Interviewer: What are the two sequences?

Designer: Both are numbered sequentially along the chain. The target is a HigB family toxin, from a type II toxin-antitoxin system of an unclassified Bradyrhizobium.
Target: MRIHGHGLMQKFWTNFPDAEKSLRAWFYEAKAASWNMPAELKAHYRHASILKRGRAVFNICGNKYRLVVHINYDAGIVLIGWLGTHADYDNISAEQI
The binder is a nanobody.
Starting binder: QVQLQESGGGLVQAGGSLRLSCTVSGRTSDIIFMGWFRQAAGKGREFVAAMHWELLLTYHTDSVKGRFTISKDSAKNTMYLQMNSLKPEDTAVYYCAHIEFLVISAGIIEVSNWGQGTQVTVSS

Computed backbone of the complex, before any changes:
């Protein structure tokens, strides 16, 4: 996949250094992957959540952090849109899910 | 260099509604979060709501949940705060903000730009 928005990952691990190793691992795995549909992503990351409008949520550092992306499967593009704690993710509006 | 201009403040009776607008101009391509803050007389500025500009994820502080709704019109580069069921404790100057980094549970809110503010007064 072609990954955009990696600057947000760098800003996040500057503030949360324990996330760096897991985020780098995710980044290189996603970059090497070729997900053509949500089912292939889910097969690769069985704990990932598939949301409406091409969005997906990944667990980072177990249950500690959440990564939200937007995926254009036809273009093979992943936009890193949001990184936060588990607690902040629980406060996101349900209308987005 | 994002420029922000609020409008829509005013005087309203308790139980009434008001919609604030924030027109966003300048370098808008790198916006991640936009938000609303408010400052009551003699108090600090407090977070009200934020939205992720592209993913349309929204946050609302508990005191406004179910009453206030943050939204945008992408064609107009305008953010809104719809305020329903207004209470006297909602009286404040409301500020539009460009938020560069947001982790609410960690107390991290990095605002790069503020609007001028618009007064909202709710009478009983």
């Amino acid at each position: 996949m072609r990954i955009h928005g990696h600057g947000l990952m760098q800003k996040f691990w500057t503030n949360f250094p324990d996330a760096e190793k897991s985020l780098r691992a995710w980044f290189y795995e996603a970059k090497a992957a070729s997900w053509n549909m949500p089912a292939e992503l889910k097969a690769h990351y069985r704990h990932a959540s598939i949301l409406k409008r091409g969005r997906a949520v990944f667990n980072i550092c177990g249950n500690k952090y959440r990564l939200v992306v937007h995926i254009n499967y036809d273009a093979g593009i992943v936009l890193i849109g949001w990184l936060g704690t588990h607690a902040d993710y629980d406060n996101i509006s349900a209308e987005q899910i | 260099q994002v420029q922000l201009q609020e409008s829509g403040g005013g005087l309203v009776q308790a139980g009434g509604s008001l919609r604030l607008s924030c027109t966003v101009s300048g370098r808008t391509s790198d916006i991640i979060f936009m938000g609303w803050f408010r400052q009551a007389a003699g108090k600090g500025r407090e977070f009200v709501a934020a939205m992720h500009w592209e993913l349309l994820l929204t946050y609302h502080t508990d005191s406004v949940k179910g009453r206030f709704t943050i939204s945008k019109d992408s064609a107009k580069n305008t953010m809104y705060l719809q305020m329903n069921s207004l209470k006297p404790e909602d009286t404040a100057v409301y500020y539009c903000a460009h938020i560069e980094f947001l982790v609410i549970s960690a107390g991290i809110i990095e605002v790069s730009n503020w609007g001028q503010g618009t007064q909202v007064t709710v009478s009983s």

Interviewer: Where does the nanobody sit?

Designer: On a mixed patch of the target. One side is a helix with L8, K11, F12 and N15, running into F16. The middle is strand, including R55, V68, H70, L79, G81 and W82. The far side holds D88, N91 and I92. The binder's CDR2 covers the strands and I92, while CDR3 spans the first helix and D88. Structures and outcomes alike are computed, not measured, so real binding remains unknown.

Interviewer: Start with I108V, in CDR3. Is it favourable or unfavourable for binding?

Designer: I108 rests against the target's F16. The edit is predicted to be unfavourable, and the parent sequence stays. V108 isn't placed reliably in the model, so contacts can't explain it; the smaller side chain may simply fill less space.

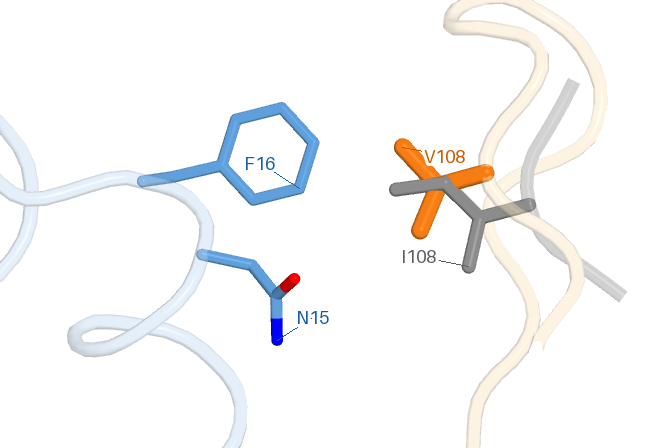
Close-up of I108V beside the target's N15 and F16, with the old side chain in gray, the new one in orange and the target in blue. Here and below, any dashes link polar atoms that lie close in one sampled model; the text goes by what most predictions agree on, which may be fewer bonds.

Interviewer: The next variant pairs Y59F in CDR2 with F101M in CDR3. Is it an upgrade over the parent sequence?

Designer: Y59 hydrogen-bonds to the target's W82 and also touches D88, N91 and I92. F101 lies against L8, K11, F12 and N15. Yes, it's a predicted upgrade, and both edits carry forward. F59 keeps W82 and I92; M101 gives up L8 but reaches F16. Both new side chains are greasy, which plausibly suits these surfaces, but the pair can't say which edit matters.

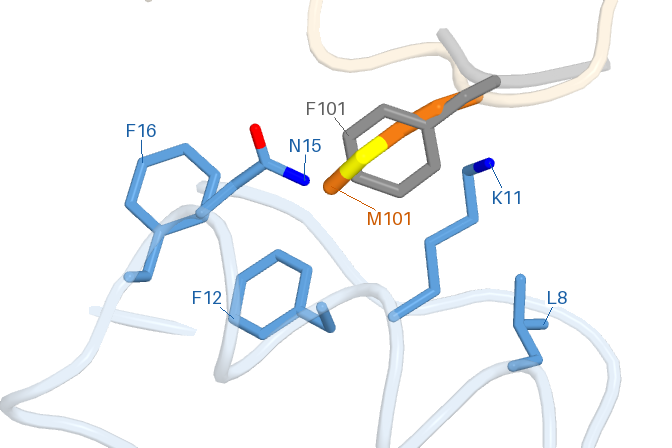
Close-up of F101M near the target's L8, K11, F12, N15 and F16.

Interviewer: Now F59D in CDR2, with A106S in CDR3. Do they help or hurt the interaction?

Designer: F59 covers the target's W82 and I92, and A106 touches F16. Together they hurt, by a large predicted margin, so the parent sequence stands. Neither new residue is placed reliably. A negative charge is a poor substitute for an aromatic ring beside W82 and I92, which may be part of it, though A106S shares the blame.

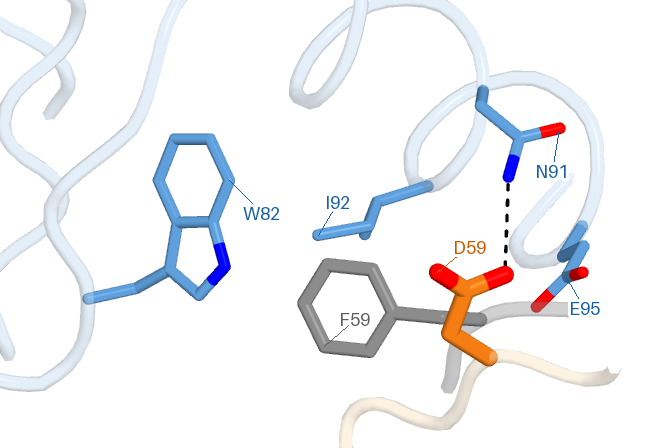
Close-up of F59D near the target's W82, N91, I92 and E95.

Interviewer: L55I, in CDR2. Does it disrupt binding?

Designer: L55 leans on the target's H70. No, it enhances predicted binding, and by a lot, so I55 is carried forward. I55 touches the target's R55, H70 and L79. Nearby, F33 gains L8, and L56 gains R53 plus a backbone hydrogen bond to the target's R55. The two side chains are equally greasy, so the likely difference is shape: isoleucine branches closer to the backbone.

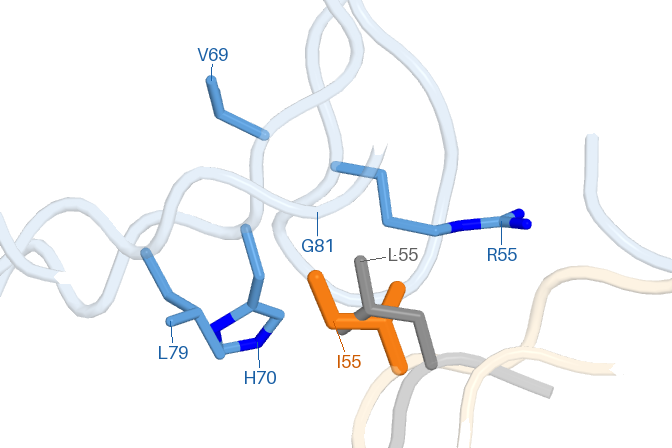
Close-up of L55I over the target's R55, V69, H70, L79 and G81.

Interviewer: H52S, also in CDR2. Favourable or unfavourable?

Designer: H52's side chain hydrogen-bonds to the backbone of the target's G81 and rests on that residue. Even so, the edit is predicted to be favourable, and S52 is carried forward. S52 only grazes G81. Meanwhile E54 reaches L79, and I55 gains V68 and a backbone hydrogen bond to the target's R55, while losing side-chain contact with R55 and L79. L56 loses its own backbone bond to R55. A smaller residue at 52 may let its neighbours settle better.

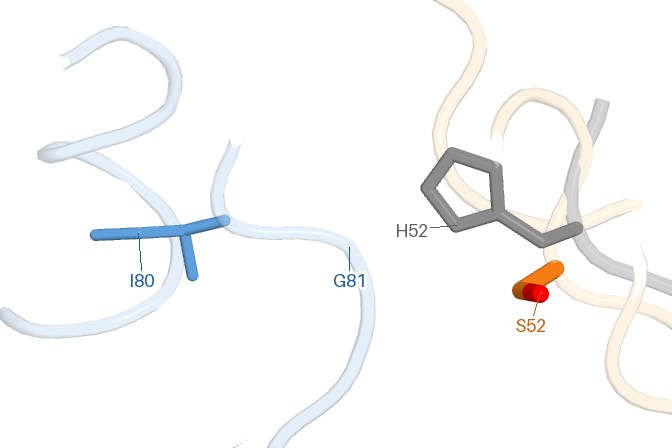
Close-up of H52S near the target's I80 and G81.

Interviewer: Next, L56G in CDR2 with I104V in CDR3. Is that an upgrade?

Designer: L56 makes only slight contact with the target's R55 and Q96. I104 gives a backbone hydrogen bond to D88. No, it's a predicted downgrade, and the parent sequence stays. V104 keeps its bond, G56 still brushes Q96, and M101 loses N15. Those changes are too small to explain the result, and the pair doesn't separate the edits.

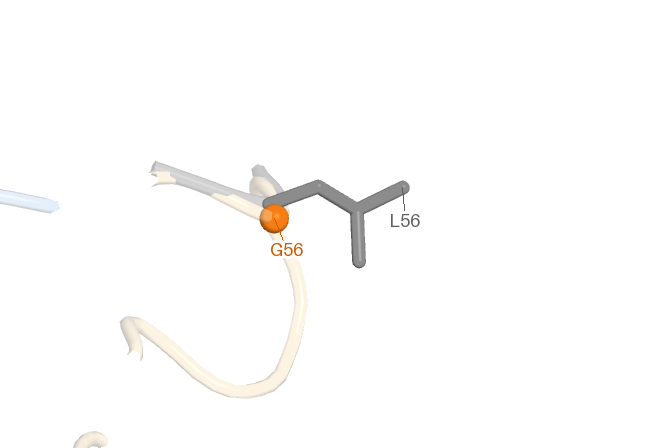
Close-up of L56G, with no target residue near enough to be drawn.

Interviewer: F59Y puts the original tyrosine back in CDR2. Does it help or hurt?

Designer: F59 sits on the target's W82 and I92. Tyrosine is predicted to hurt, so F59 stays. Y59 touches N91 and I92 but loses W82, and M101 loses N15. The added hydroxyl makes the ring more polar, which may suit this greasy spot less. This edit stands alone, so it does show phenylalanine favored over tyrosine in this parent.

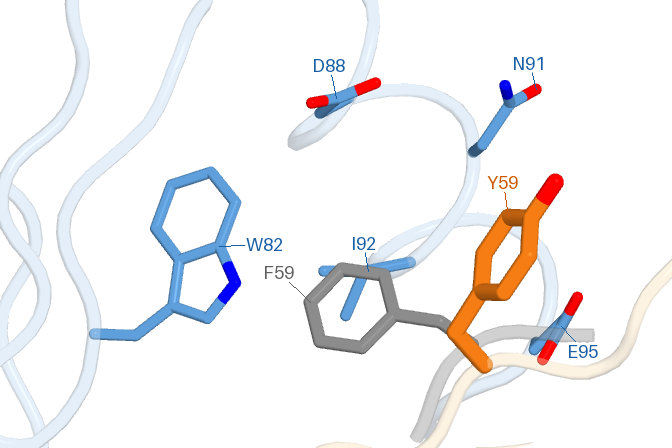
Close-up of F59Y near the target's W82, D88, N91, I92 and E95.

Interviewer: The same kind of swap in CDR1, then: F33Y. Does it disrupt binding?

Designer: F33 touches the target's L8 and W82. No, predicted binding looks undisturbed, and with no gain the parent sequence stays. Y33 keeps both contacts and adds a side-chain hydrogen bond to the backbone of L83. The cost of burying a hydroxyl may cancel that bond. M101 loses N15 here too, so that loss alone says little about an outcome.

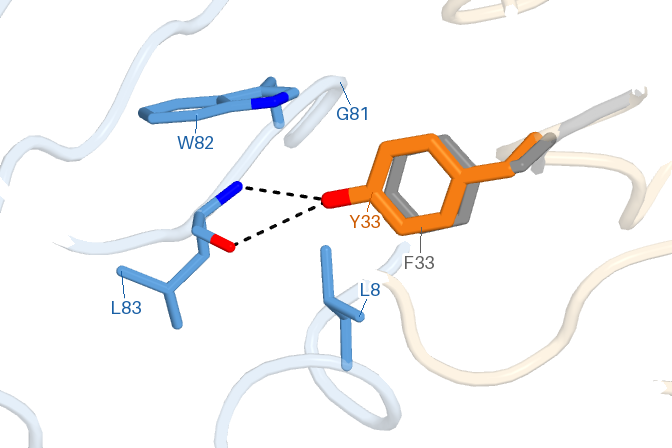
Close-up of F33Y near the target's L8, G81, W82 and L83.

Interviewer: I104L with S105K, side by side in CDR3. Favourable or unfavourable?

Designer: I104 gives its backbone hydrogen bond to the target's D88. S105 hydrogen-bonds to T85 and D88 through its side chain, and to D88 through its backbone. The pair is predicted to be strongly unfavourable, so the parent sequence stays. Both backbone bonds survive, and L102 gains one to W82. K105 touches A87 and D88 but loses the serine's side-chain bonds. Its positive charge near D88 evidently doesn't make up the difference, though I104L may contribute.

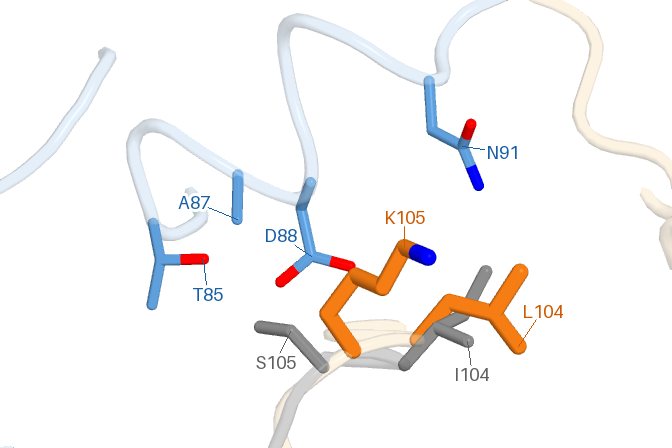
Close-up of I104L and S105K near the target's T85, A87, D88 and N91.

Interviewer: I104V by itself, then. Is it an upgrade?

Designer: The residue's recorded link to the target is that backbone hydrogen bond to D88. No, it's a predicted downgrade, and I104 stays. V104 keeps the bond, so the contacts don't explain the drop. Losing a little greasy bulk is a possible reason. It also means L56G needn't be at fault in the earlier pair.

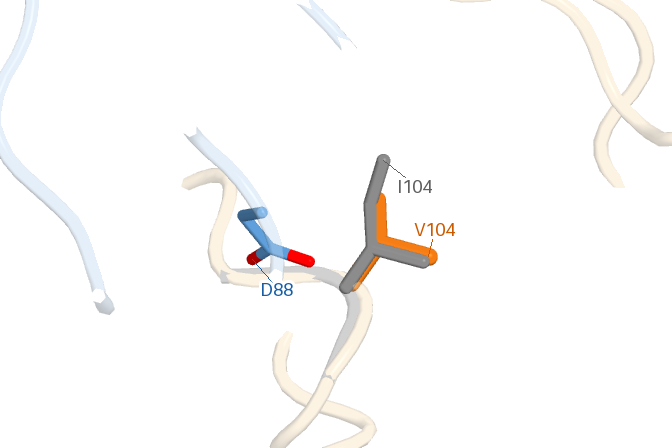
Close-up of I104V near the target's D88.

Interviewer: E100D and M101Y, both in CDR3. Help or hurt?

Designer: E100 just grazes the target's K11, while M101 covers K11, F12 and N15. Together they hurt, with a large predicted loss, and the parent sequence stays. D100 has no steady contact. Y101 touches L8, K11 and F12 but not N15. F33 loses L8, although T58 and S93 gain a backbone hydrogen bond. A bulky ring may fit less easily here than flexible methionine, but the two edits aren't separated.

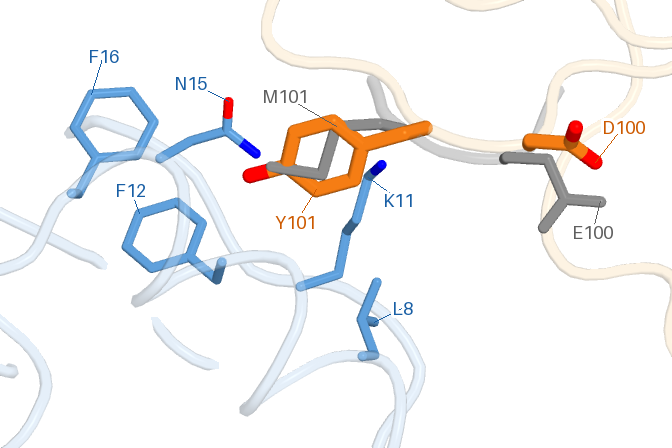
Close-up of E100D and M101Y near the target's L8, K11, F12, N15 and F16.

Interviewer: V103N, in CDR3. Does it disrupt binding?

Designer: V103 nestles against the target's F12 and F16. Yes, predicted binding is disrupted, so V103 stays. N103 still touches both phenylalanines, and new backbone hydrogen bonds link T58 with S93 and L102 with W82. Contact alone isn't enough, it seems: a polar amide is a poor match for two aromatic rings.

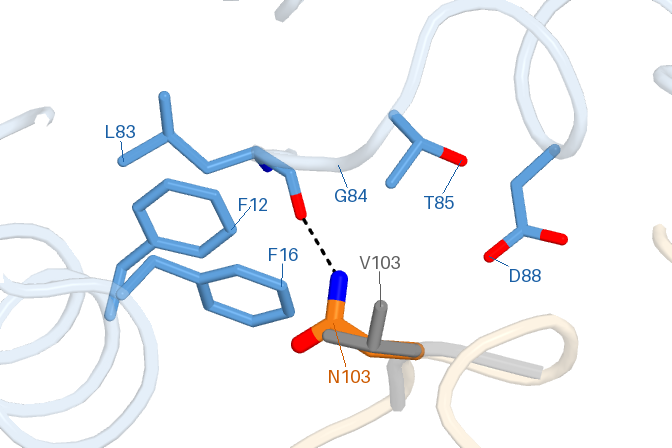
Close-up of V103N near the target's F12, F16, L83, G84, T85 and D88.

Interviewer: Back to CDR2 for S52D. Favourable or unfavourable?

Designer: S52 only skims the target's G81. The edit is predicted to be very unfavourable, and S52 stays. D52 isn't placed reliably, so there are no contacts to reason from. The added negative charge is the obvious suspect, since aspartate is only modestly larger than serine.

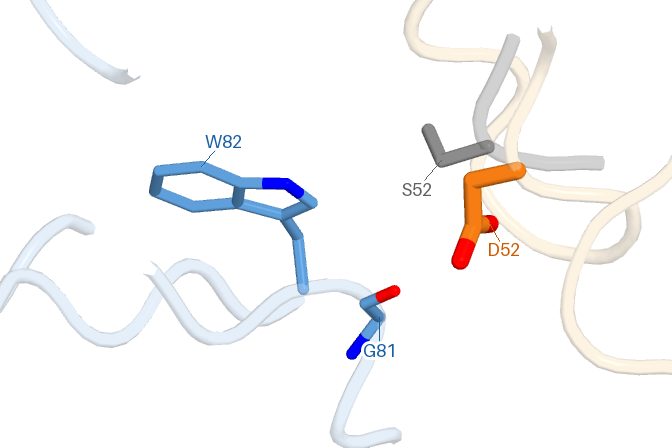
Close-up of S52D near the target's G81 and W82.

Interviewer: I55Y in CDR2, with E110Q in CDR3. An upgrade?

Designer: I55 touches the target's V68, H70 and G81 and has a backbone hydrogen bond to R55. E110 forms a salt bridge with K11. No, it's a large predicted downgrade, and the parent sequence stays. Y55 keeps H70 and G81 but loses V68 and the backbone bond. Q110 swaps the salt bridge for a hydrogen bond to N15. E54 loses L79, L57 loses V68 and M101 loses N15. Tyrosine's bulk may be what disturbs CDR2, but the lost charge pair could matter too.

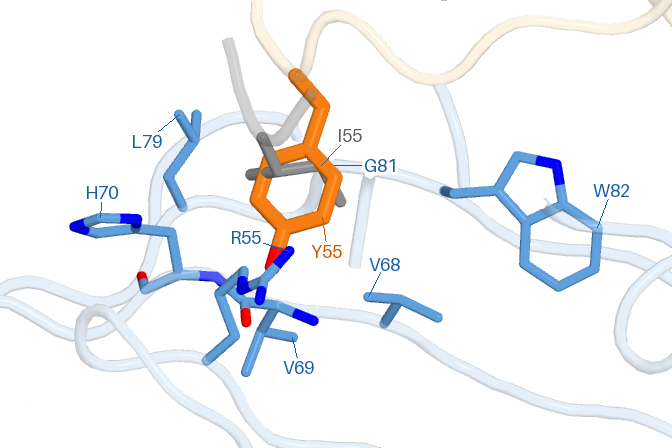
Close-up of I55Y near the target's R55, V68, V69, H70, L79, G81 and W82.

Interviewer: M101N, in CDR3. Help or hurt?

Designer: M101 lies across the target's K11, F12 and N15. The edit is predicted to hurt, so M101 stays. N101 only grazes K11 and N15 and loses F12. E100 gains a backbone hydrogen bond to K11, but E110 loses its salt bridge there. Asparagine is shorter and more polar, so it likely can't replace methionine's greasy reach.

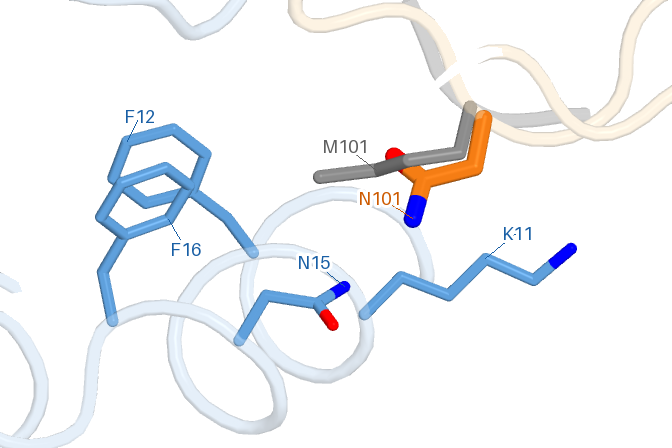
Close-up of M101N near the target's K11, F12, N15 and F16.

Interviewer: I55Y again, now with I104R in CDR3. Does it disrupt binding?

Designer: I55 has the same contacts as before, and I104 its backbone bond to D88. Yes, predicted binding is badly disrupted, and the parent sequence stays. Neither new residue is placed reliably. Both substitutions are much larger than isoleucine, which may be the trouble. I55Y has now appeared in two poor pairs, which is suggestive, not proof.

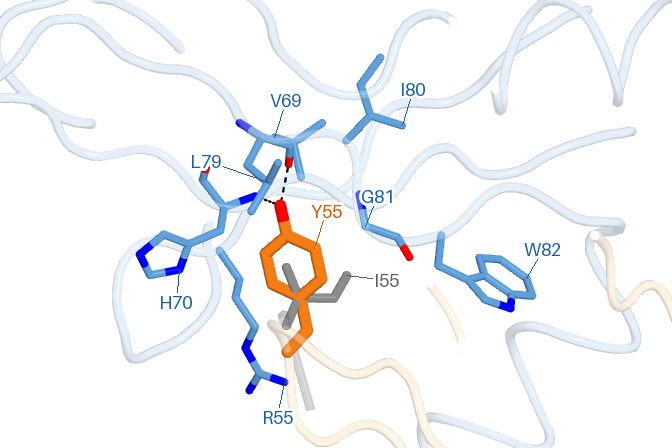
Close-up of I55Y near the target's R55, V69, H70, L79, I80, G81 and W82.

Interviewer: And F59N in CDR2 with S105N in CDR3. Favourable or unfavourable?

Designer: F59 covers the target's W82 and I92; S105 bonds to T85 and D88. The pair is predicted to be unfavourable, so the parent sequence stays. N59 only grazes N91. N105 touches A87 and keeps its backbone bond to D88, but loses the side-chain bonds. Trading an aromatic ring for a small amide likely costs greasy contact, though S105N may share the blame.

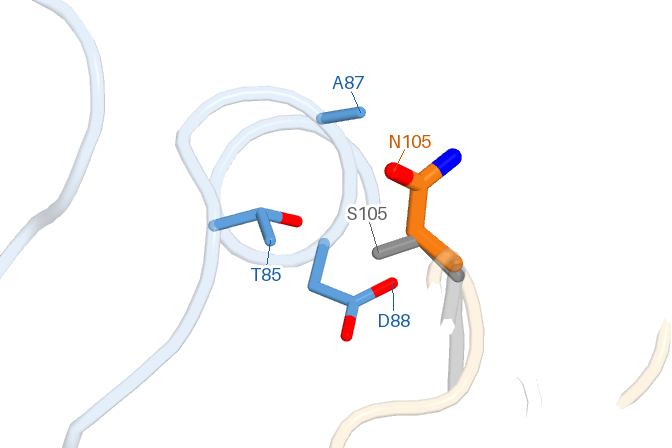
Close-up of S105N near the target's T85, A87 and D88.

Interviewer: So which sequence stands at the end?

Designer: The parent sequence carrying H52S, L55I, Y59F and F101M. It is predicted to be far better than the start.
Final binder: QVQLQESGGGLVQAGGSLRLSCTVSGRTSDIIFMGWFRQAAGKGREFVAAMSWEILLTFHTDSVKGRFTISKDSAKNTMYLQMNSLKPEDTAVYYCAHIEMLVISAGIIEVSNWGQGTQVTVSS

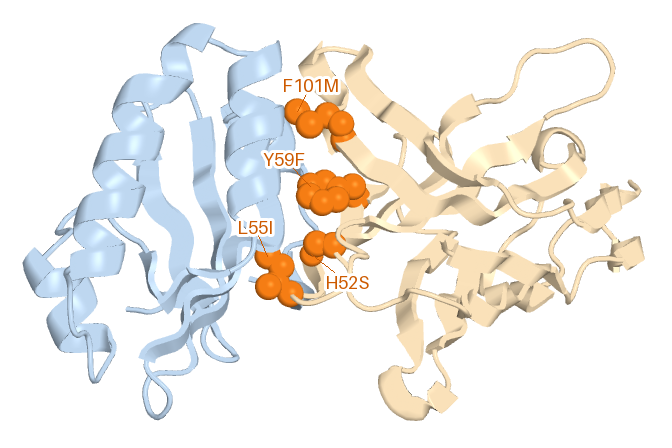
The whole final complex, with the target in pale blue, the binder in pale orange and the changed side chains as orange spheres.

Interviewer: What does this target want from a binder?

Designer: The predictions favor greasy side chains of the right shape, with a few well-placed polar ones. At 55, isoleucine beats leucine over the strands, and tyrosine looks poor in both pairs that tried it. At 59, a plain aromatic ring suits W82 and I92: phenylalanine beats tyrosine, and the pairs with aspartate or asparagine fare worse. At 52, small and uncharged is favored; aspartate is the one to avoid.

On the helix side, M101 belongs over K11, F12 and N15. Asparagine is worse there, and tyrosine is doubtful because it came with another edit. V103 and I108 should stay greasy near F16, and I104 should stay isoleucine, even though its visible bond is only through the backbone. Position 33 accepts either phenylalanine or tyrosine.

For polar contacts, keep S105 by T85 and D88, and E110 by K11. Both are sensible but less certain, since changes there were tried only alongside others. Above all, don't judge an edit by one contact: H52S gives up a hydrogen bond and is still predicted to improve binding.